Editing an antibody Fv against a stress-response A/B barrel protein

The starting design is an antibody Fv that sits against a mostly helical surface of its target, a stress-response A/B barrel domain-containing protein from Eubacteriales (the sequence may be just one domain of it). Every structure and binding outcome here comes from a computer prediction, and none has been measured.

Target sequence: MIRHMIFWNLAEENADRVETERFLKETFAAMVGAVPGLRAAHIGFDQWLGTHGVGLSCDLDSMEALAAYQDYPPHVAFKRWAKVHLKDRCCVDLEVAE

Starting design: VH: EVKLHQSGAELVNPGASVKISCKAPGYNVRVNLWEWVKQRPGHGLEWIGEIIPGIGLINYNEKFKDKATFTADTSSNTAYMQLSSLTSDDSAVYYCAKGGSQYWGQGTTVTVSS VL: DIELTQSPSSMYASLGERVTITCKASQDIGKVLNWFQQKPGKSPKTLIYHASLLEDGVPSRFSGSGSGQDYSLIISSLEFEDMGIYYCLQSRSTPYTFGGGTKLELK

This is the structural model for those sequences.
């Protein structure tokens, strides 16, 4: 299993955090079960002392599933949105035992 | 399985407009990518365009930009396509689809009377 | 616009036969190609996502392969329920485009 982890900061300090979080959670919930091999997607705001304000964790069956997820048209549209609303992206892809 | 539900068949006069609805139970209309497709015998399948209401993304196929209008209603959780100034060439089966045409509705037959 | 050329346009095949349908794109589409089946009076049903990934609930006799411009759908052992029209679809670039279809009929 591949755990795809991405973190960002909001591009603007005054962004509406409630509506942004709701939009992000609903967006990624709609992808689970739609992208073959995407088992779970969890997104939310940092609750403590993180270096980034927003985190996403995705569990994928394989690197092939990860590639399909990257090309999934709703995800491509999300990346366009993220380019404007998010910054300081960092990521890691972990191989995880089941 | 994802199921898309479209409104029923339409029989309309030339010059009129129709509005076709599409729902996916359990999926928020605001955050989903919706596509519309036209199918006629001898003309194959034609992509009309796409919409994500929540981010204001709308892309029309140039062929249909003066024919089709996409909207969505969050209170009824429904996506719509309106076809305007109908002619006999607009008689077809119209599908809604979701997720880059991964999931499809049952189709809506539009018949423009002579 | 990216053109998709399917081959053959129609074919006859016997039960248990291996069937191969091809789709050629006018440019590299990076595996962003789906295969779907449509039976008369029915909704289209996606079989293969991203060139090679099987959709949930699709029988394992279906498989897909290819990259760049050249893609194939394979039915390893044809069954009665596999009769219908098969289409490829690219969603790499707007407008999305479809192959002309392949009608698969029982011999």
């Amino acid at each position: 299993m591949i755990r795809h982890m991405i973190f960002w900061n909001l591009a603007e300090e005054n962004a509406d955090r409630v509506e942004t979080e709701r939009f992000l959670k609903e967006t990624f919930a709609a992808m689970v079960g739609a992208v073959p091999g995407l088992r779970a997607a969890h997104i939310g705001f940092d609750q403590w002392l993180g270096t980034h304000g927003v985190g996403l964790s995705c569990d994928l069956d394989s690197m092939e599933a990860l590639a399909a997820y990257q090309d999934y048209p709703p995800h491509v549209a999300f990346k366009r949105w993220a380019k404007v609303h998010l910054k300081d992206r960092c990521c890691v892809d972990l191989e995880v035992a089941e | 399985e994802v199921k898309l539900h479209q409104s029923g068949a339409e029989l309309v006069n030339p010059g009129a407009s129709v509005k076709i609805s599409c729902k996916a139970p359990g999926y928020n209309v605001r955050v989903n990518l919706w596509e519309w497709v036209k199918q006629r015998p001898g003309h194959g399948l034609e992509w009309i365009g796409e919409i994500i209401p929540g981010i204001g993304l709308i892309n029309y196929n140039e062929k249909f930009k003066d024919k089709a209008t996409f909207t969505a209603d969050t209170s009824s959780n429904t996506a719509y396509m309106q076809l305007s100034s109908l002619t006999s060439d607009d008689s077809a089966v119209y599908y809604c689809a979701k997720g880059g045409s991964q999931y499809w509705g049952q189709g809506t037959t539009v018949t423009v009377s002579s | 616009d990216i053109e998709l050329t399917q081959s053959p346009s129609s074919m006859y095949a016997s039960l248990g036969e291996r069937v191969t349908i091809t789709c050629k794109a006018s440019q590299d589409i990076g595996k962003v190609l789906n295969w779907f089946q449509q039976k008369p009076g029915k909704s289209p049903k996606t079989l293969i996502y991203h060139a090679s990934l099987l959709e949930d609930g699709v029988p394992s006799r279906f498989s897909g392969s290819g990259s760049g411009q050249d893609y194939s759908l394979i039915i390893s052992s044809l069954e009665f329920e596999d009769m219908g029209i098969y289409y490829c679809l690219q969603s790499r670039s707007t407008p999305y485009t479809f192959g002309g279809g392949t009608k698969l009929e029982l011999k």

Binder residues carry H: for the heavy chain or L: for the light chain, and target residues have no prefix. Numbering runs sequentially along each chain and follows no antibody scheme.

On the heavy side, H:N28, H:R30 and H:V31 gather around E26, H:L33 rests on P73 and P74, H:I55 lies against F23 and W81, and H:Q102 hydrogen-bonds to the backbone of A34. On the light side, L:Y49 and L:L53 meet P36, L:H50 and L:V32 contact D71, and L:S52 hydrogen-bonds to E64. Each step edits the reference, meaning the best design so far, and is judged against it.

Step 1. What happens with H: Y to W at position 27 and I to L at position 52, plus L: Y to F at position 49 and L to K at position 53? H:Y27 has no steady contact, and H:I52 grazes A77. Framework residue L:Y49 packs against P36, A68 and Y72, and L:L53 against P36 and E64.

Result: Computed binding goes down, and the complex cannot be modelled with confidence. A charged lysine may suit the nonpolar P36 poorly, but any of the edits could be responsible. The start remains the reference.

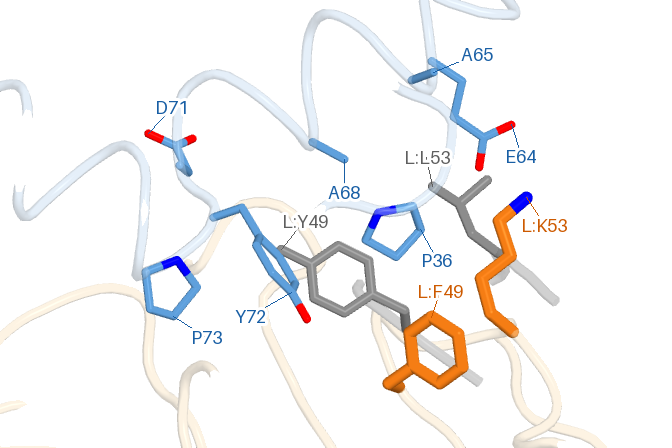
L: Y to F at position 49 and L to K at position 53 near P36, E64, A68 and Y72, with old side chains gray, new ones orange and target residues blue. Each close-up shows one of several predicted models, with close polar atoms joined by dashes; only those that persist from model to model count as bonds in the text.

Step 2. How does the design respond to H: N to S at position 28, G to N at position 54 and I to V at position 55? H:N28 hydrogen-bonds to E26. In CDR-H2, H:G54 only brushes F23, while H:I55 packs against F23 and W81.

Result: The set is predicted to be helpful and becomes the reference. H:N54 lies against F23 and hydrogen-bonds to T27, H:V55 keeps only F23, and H:S28 makes no steady contact. Elsewhere, H:V31 gains A30 and H:I52 gains P74, while L:S52 loses its bond to E64. The asparagine may help anchor the loop, though this step cannot apportion credit.

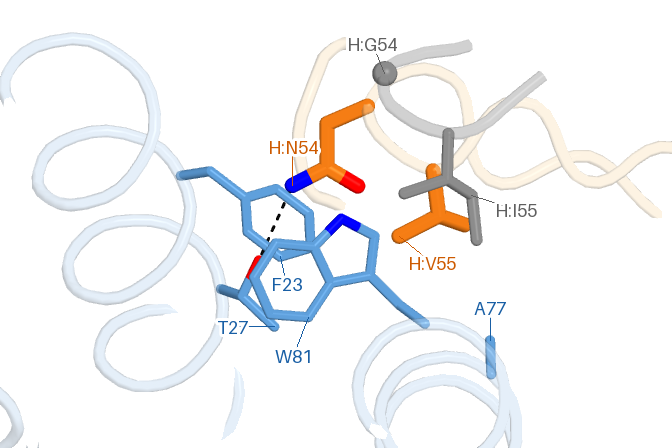
H: I to V at position 55 and G to N at position 54, with F23, T27, A77 and W81.

Step 3. What about H: N to G at position 54 alone? This removes the side chain that touches F23 and bonds to T27.

Result: The reversal is computed to be unfavorable, and no reliable pose emerges. Asparagine therefore matters in this version of the design, probably through those contacts, and it stays.

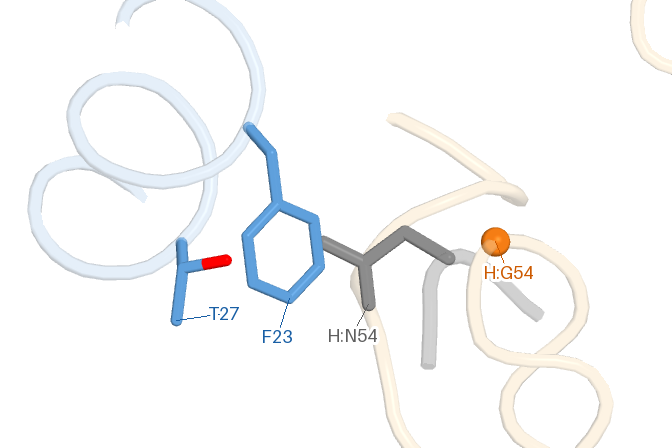
H: N to G at position 54, with F23 and T27.

Step 4. Does L: Y to I at position 49 make a difference? The tyrosine currently rests on P36 and A68.

Result: The edit is predicted to be harmless, with no clear gain, so it is not carried forward. L:I49 keeps P36 and gives up A68, and L:S52 regains its bond to E64. A smaller nonpolar side chain appears sufficient to cover the proline.

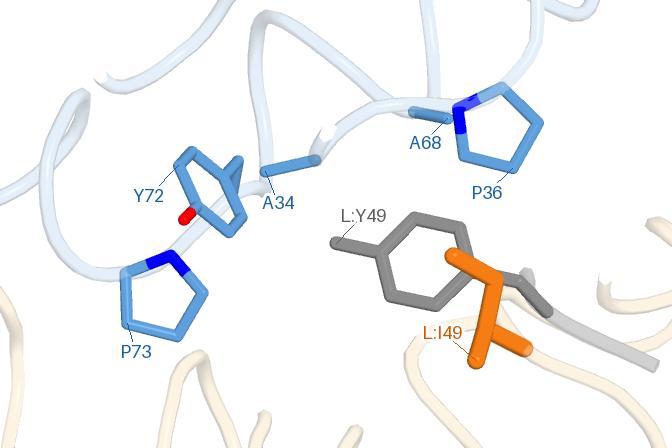
L: Y to I at position 49, with P36, A68 and Y72.

Step 5. What follows from H: V to L at position 55? The valine packs against F23 alone.

Result: Computed binding goes up, and this is the new reference. H:L55 retains F23 and also reaches P74 and A77. Its extra length probably lets it bury more nonpolar surface between these parts of the target.

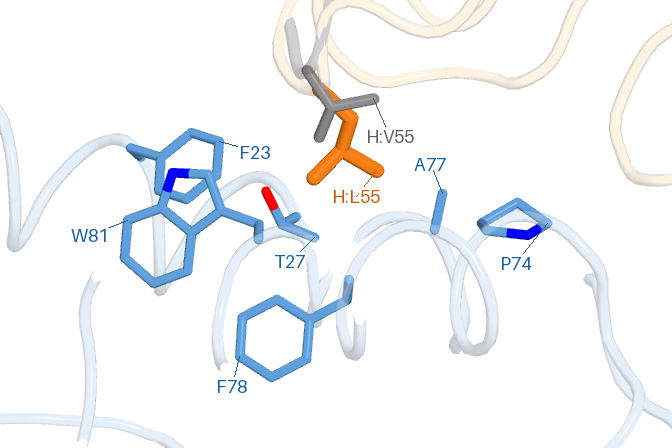
H: V to L at position 55, with F23, P74, A77 and W81.

Step 6. And H: L to I at position 55? The leucine spans F23, P74 and A77, and isoleucine is its isomer.

Result: The swap is predicted to be harmful, so leucine stays. H:I55 holds F23 and A77 but misses P74, and L:L53 slips off P36. Isoleucine branches closer to the backbone, which may fit this spot less well.

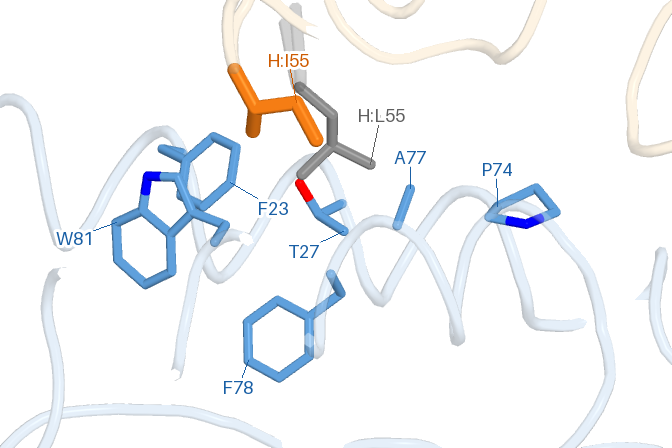
H: L to I at position 55, with F23, P74, A77 and W81.

Step 7. How does H: I to L at position 52 fare? The isoleucine sits against P74.

Result: Computed binding goes down, and the edit is dropped. H:L52 still touches P74, and L:R92 gains a salt bridge to D71, but L:L53 loses P36. The local contacts do not explain the decline, although a small adjustment across the interface might.

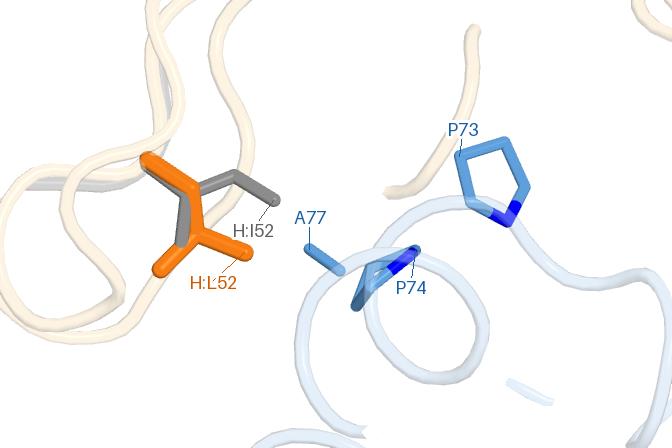
H: I to L at position 52, with P73, P74 and A77.

Step 8. What does H: N to L at position 54 do? The asparagine lies on F23 and bonds to T27, and leucine is similar in size but nonpolar.

Result: This is computed to be strongly unfavorable, leaving the binder's placement uncertain, and asparagine is kept. Leucine cannot form the side-chain hydrogen bond. Because glycine costs less, leucine may also crowd the site or resist a loop shape that glycine and asparagine adopt more easily.

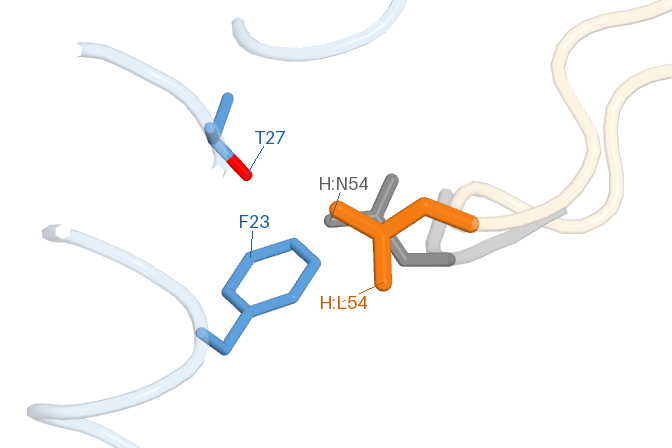
H: N to L at position 54, with F23 and T27.

Step 9. What comes of H: L to Q at position 33 and L to I at position 55, together with L: V to I at position 32? H:L33 covers P73 and P74, H:L55 touches F23, P74 and A77, and L:V32 rests on D71.

Result: Computed binding goes down sharply, with no trustworthy pose, and the reference stands. Isoleucine at H:55 is already unfavorable alone. A polar glutamine against the proline rings may add to the cost, but that edit is not isolated.

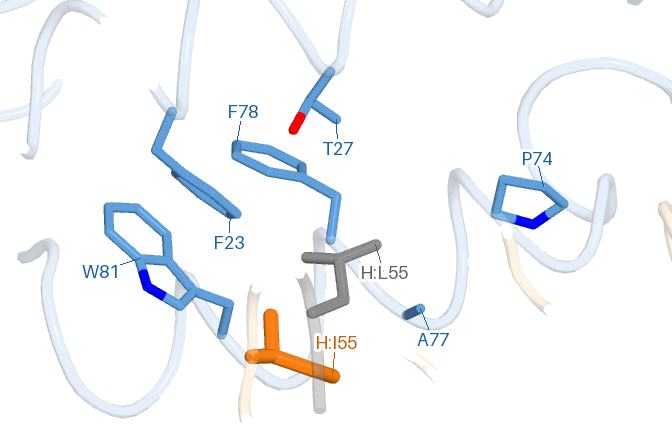
H: L to I at position 55, with F23, P74, A77 and W81.

Step 10. What is the effect of L: L to E at position 53? The leucine packs against P36, close to E64.

Result: The edit is predicted to be very harmful and is discarded. The model cannot place the binder confidently, so there are no new contacts to read. Glutamate probably covers the proline poorly while bringing a negative charge near the acidic E64.

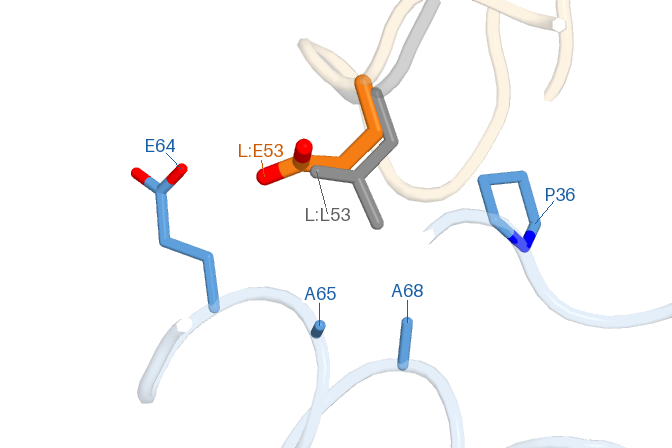
L: L to E at position 53, laid onto the earlier design's pose, with P36, E64, A65 and A68.

Step 11. What if CDR-H1 takes H: N to I at position 32 and L to F at position 33? H:N32 skims A30, and H:L33 lies on P73 and P74.

Result: The pair is computed to be unfavorable and is left behind. H:F33 touches the same prolines, and H:I32 has no steady contact. H:N54 loses its bond to T27, and L:L53 loses P36. The added bulk may disturb the fit, though either edit could be the cause.

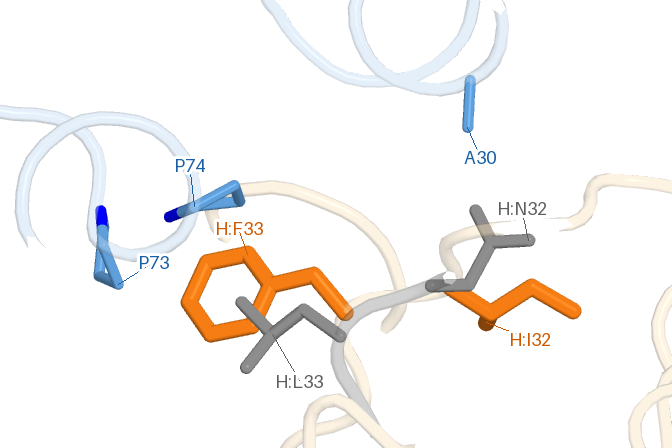
H: L to F at position 33 and N to I at position 32, with A30, P73 and P74.

Step 12. How do H: L to V at position 55 and L: E to L at position 55 work together? The heavy-chain leucine contacts F23, P74 and A77, while the light-chain glutamate hardly touches P36.

Result: Computed binding goes up, and both edits enter the reference. L:L55 now packs against P36, and H:V55 keeps F23 and A77. H:I52 gains P73, H:Q102 gains P36, and L:R92 forms a salt bridge with D71. Since step 5 favors leucine over valine at H:55, replacing the charge beside P36 is a plausible source of the gain, but it is not tested alone.

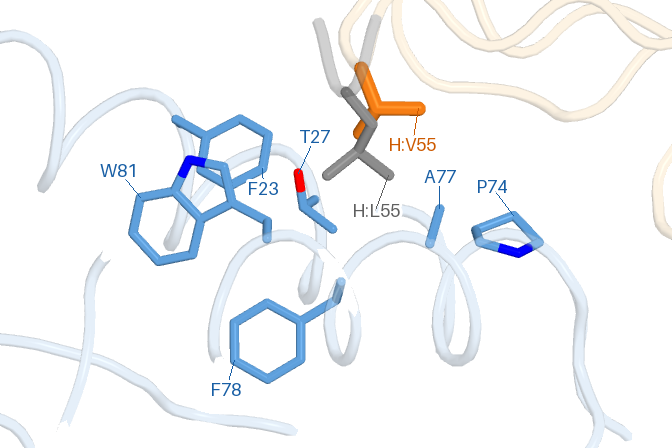
H: L to V at position 55, with F23, P74, A77 and W81.

Step 13. What happens with H: L to F at position 33, plus L: Y to W at position 49 and S to Y at position 52? H:L33 rests on P73 and P74, L:Y49 rests on P36 and A68, and L:S52 just reaches E64.

Result: These larger aromatics are predicted to be harmful as a group, and none is kept. H:F33 and L:W49 retain the old contacts and each add Y72, while L:Y52 finds no steady partner. The contacts alone do not account for the loss, though crowding is possible.

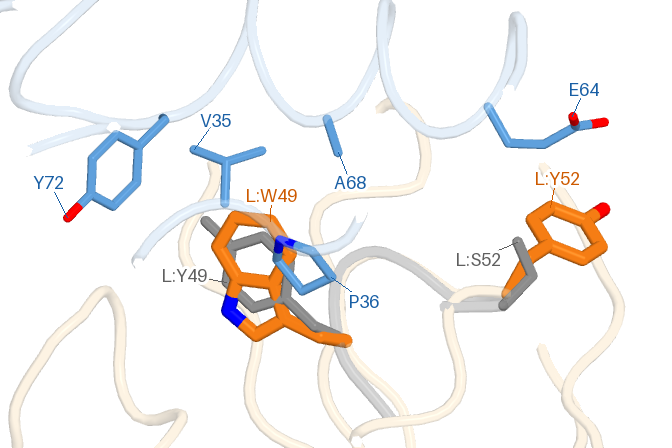
L: Y to W at position 49 and S to Y at position 52, with P36, E64, A68 and Y72.

Step 14. What about H: N to G at position 54, S to A at position 101 and Y to F at position 103, with L: Y to I at position 49? H:N54 now hydrogen-bonds to E26 and T27, and L:Y49 packs against P36 and A68. H:S101 and H:Y103, in CDR-H3, have no steady contacts.

Result: The combination is computed to be favorable and becomes the reference. The pose shifts. H:F103 meets A34 and L:I49 touches P36 and Y72, while H:G54 and H:A101 make no steady contact. H:R30 gains a salt bridge to E19, H:V31 trades A30 for F23, H:V55 gains W81, and H:I52 leaves P73 and P74. The new pose may explain why the asparagine that mattered in step 3 can now go, but no single edit can take the credit.

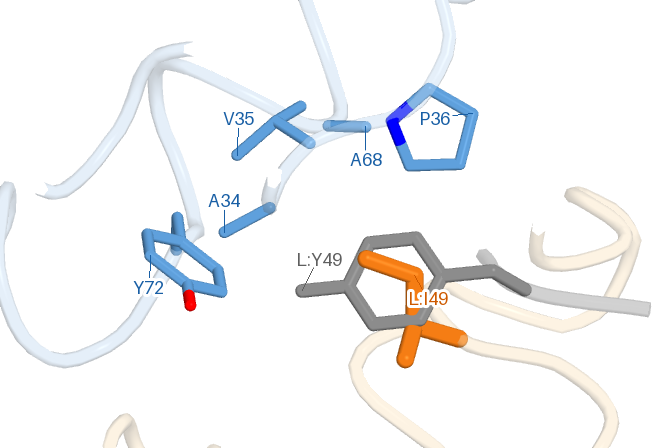
L: Y to I at position 49, with A34, P36, A68 and Y72.

Step 15. How does L: L to F at position 53 turn out? The leucine is in contact with P36 and E64.

Result: Computed binding goes down steeply, so leucine remains. L:F53 keeps those contacts and adds A65 and A68, and H:V31 gains T27. Nothing in these gains explains the drop. The rigid ring may be too bulky to sit comfortably against the helix.

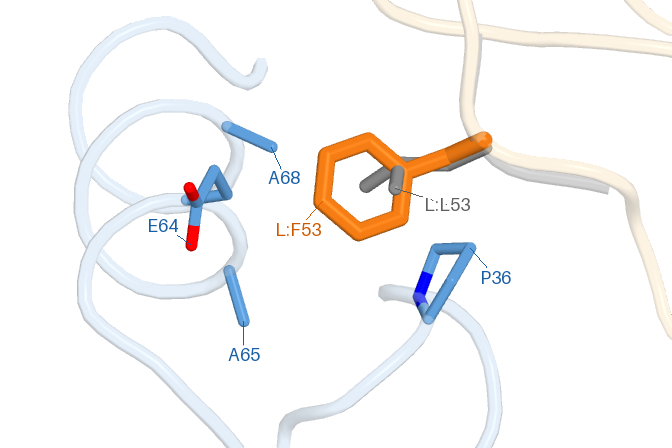
L: L to F at position 53, with P36, E64, A65 and A68.

Step 16. What follows from H: L to M at position 33 and I to E at position 58, plus L: I to Y at position 49 and L to F at position 53? H:L33 covers P73 and P74, and H:I58 has no steady contact. L:I49 touches P36 and Y72, and L:L53 touches P36 and E64.

Result: The set is predicted to be harmful, and the reference holds. H:M33 keeps the prolines, H:E58 has no steady partner, and L:F53 again adds A65 and A68. L:Y49 adds A68 and hydrogen-bonds to the backbone of A68 and Y72, but H:Q102 loses its hydrogen bond and packing with Y72, and L:H50 loses A67. Given step 15, the phenylalanine is a likely contributor to the decline.

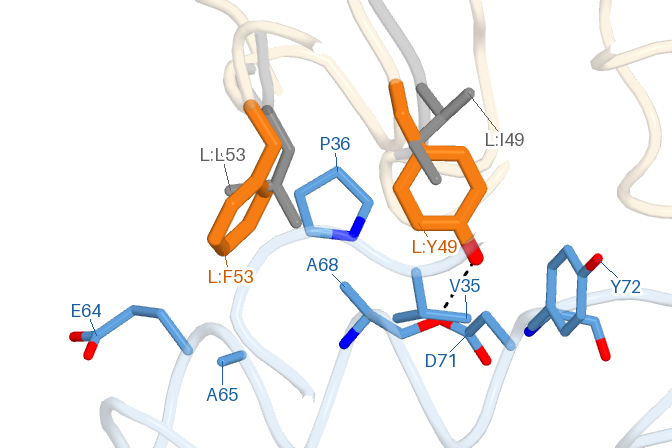
L: I to Y at position 49 and L to F at position 53, with P36, E64, A68 and Y72.

Step 17. What does H: I to M at position 52 change? In the current pose, the isoleucine only grazes A77.

Result: The edit is predicted to be helpful and is carried forward. H:M52 lightly touches T27, P74 and A77. H:V31 gains T27, H:V55 trades F23 for A77, and L:I49 loses Y72. Such light contacts explain little, but flexible, unbranched methionine may let its neighbors settle better than a branched side chain does.

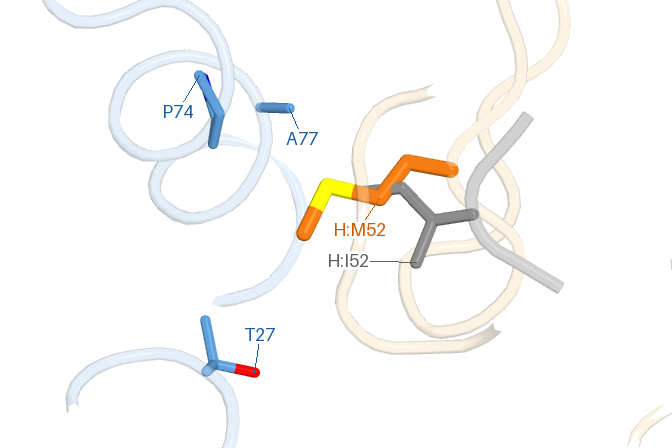
H: I to M at position 52, with T27, P74 and A77.

This last reference is the best design overall, with a confidently modelled interface and predicted binding far better than the start's. Its heavy chain carries N to S at position 28, I to M at position 52, I to V at position 55, S to A at position 101 and Y to F at position 103. Its light chain carries Y to I at position 49 and E to L at position 55.

Final design: VH: EVKLHQSGAELVNPGASVKISCKAPGYSVRVNLWEWVKQRPGHGLEWIGEIMPGVGLINYNEKFKDKATFTADTSSNTAYMQLSSLTSDDSAVYYCAKGGAQFWGQGTTVTVSS VL: DIELTQSPSSMYASLGERVTITCKASQDIGKVLNWFQQKPGKSPKTLIIHASLLLDGVPSRFSGSGSGQDYSLIISSLEFEDMGIYYCLQSRSTPYTFGGGTKLELK

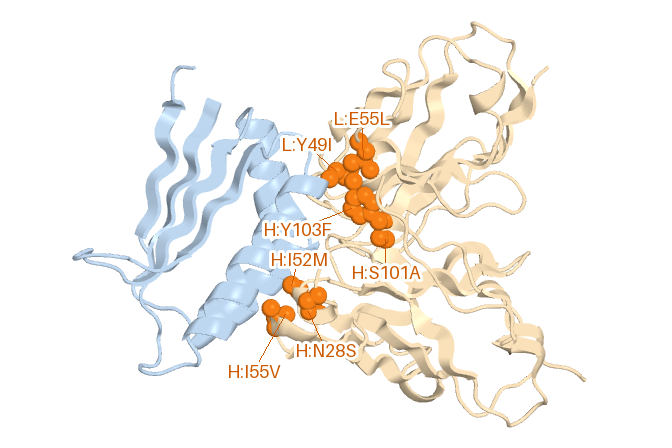
The whole final complex, with the target pale blue, the binder pale orange and the side chains that differ from the start as orange spheres.

Against this target, the predictions favor medium-sized nonpolar side chains around P36, supplied by L:I49, L:L53 and L:L55. On the heavy side they favor methionine at H:52 and a small or medium aliphatic residue at H:55 near A77 and W81. Leucine does best there in single edits, although the final design has valine. H:L33 covers P73 and P74, H:V31 lies on F23, E26 and T27, and aromatic rings at H:27 and H:103 rest on A29, A30 and A34.

Polar partners complete the modelled interface, though none is tested alone. H:R30 pairs with E19, L:H50 and L:R92 with D71, L:S52 with E64, and H:Q102 with Y72 and the backbone of A34. H:54 depends on context, with asparagine preferred early and glycine accepted in the shifted pose.

The predictions argue most strongly against glutamate or phenylalanine at L:53 and leucine at H:54. They also disfavor leucine at H:52 and isoleucine in place of leucine at H:55. Every replacement of H:L33 fares worse, though always alongside other edits. Larger aromatics often touch more of this surface while computed binding falls, so the predictions favor a close fit over extra bulk.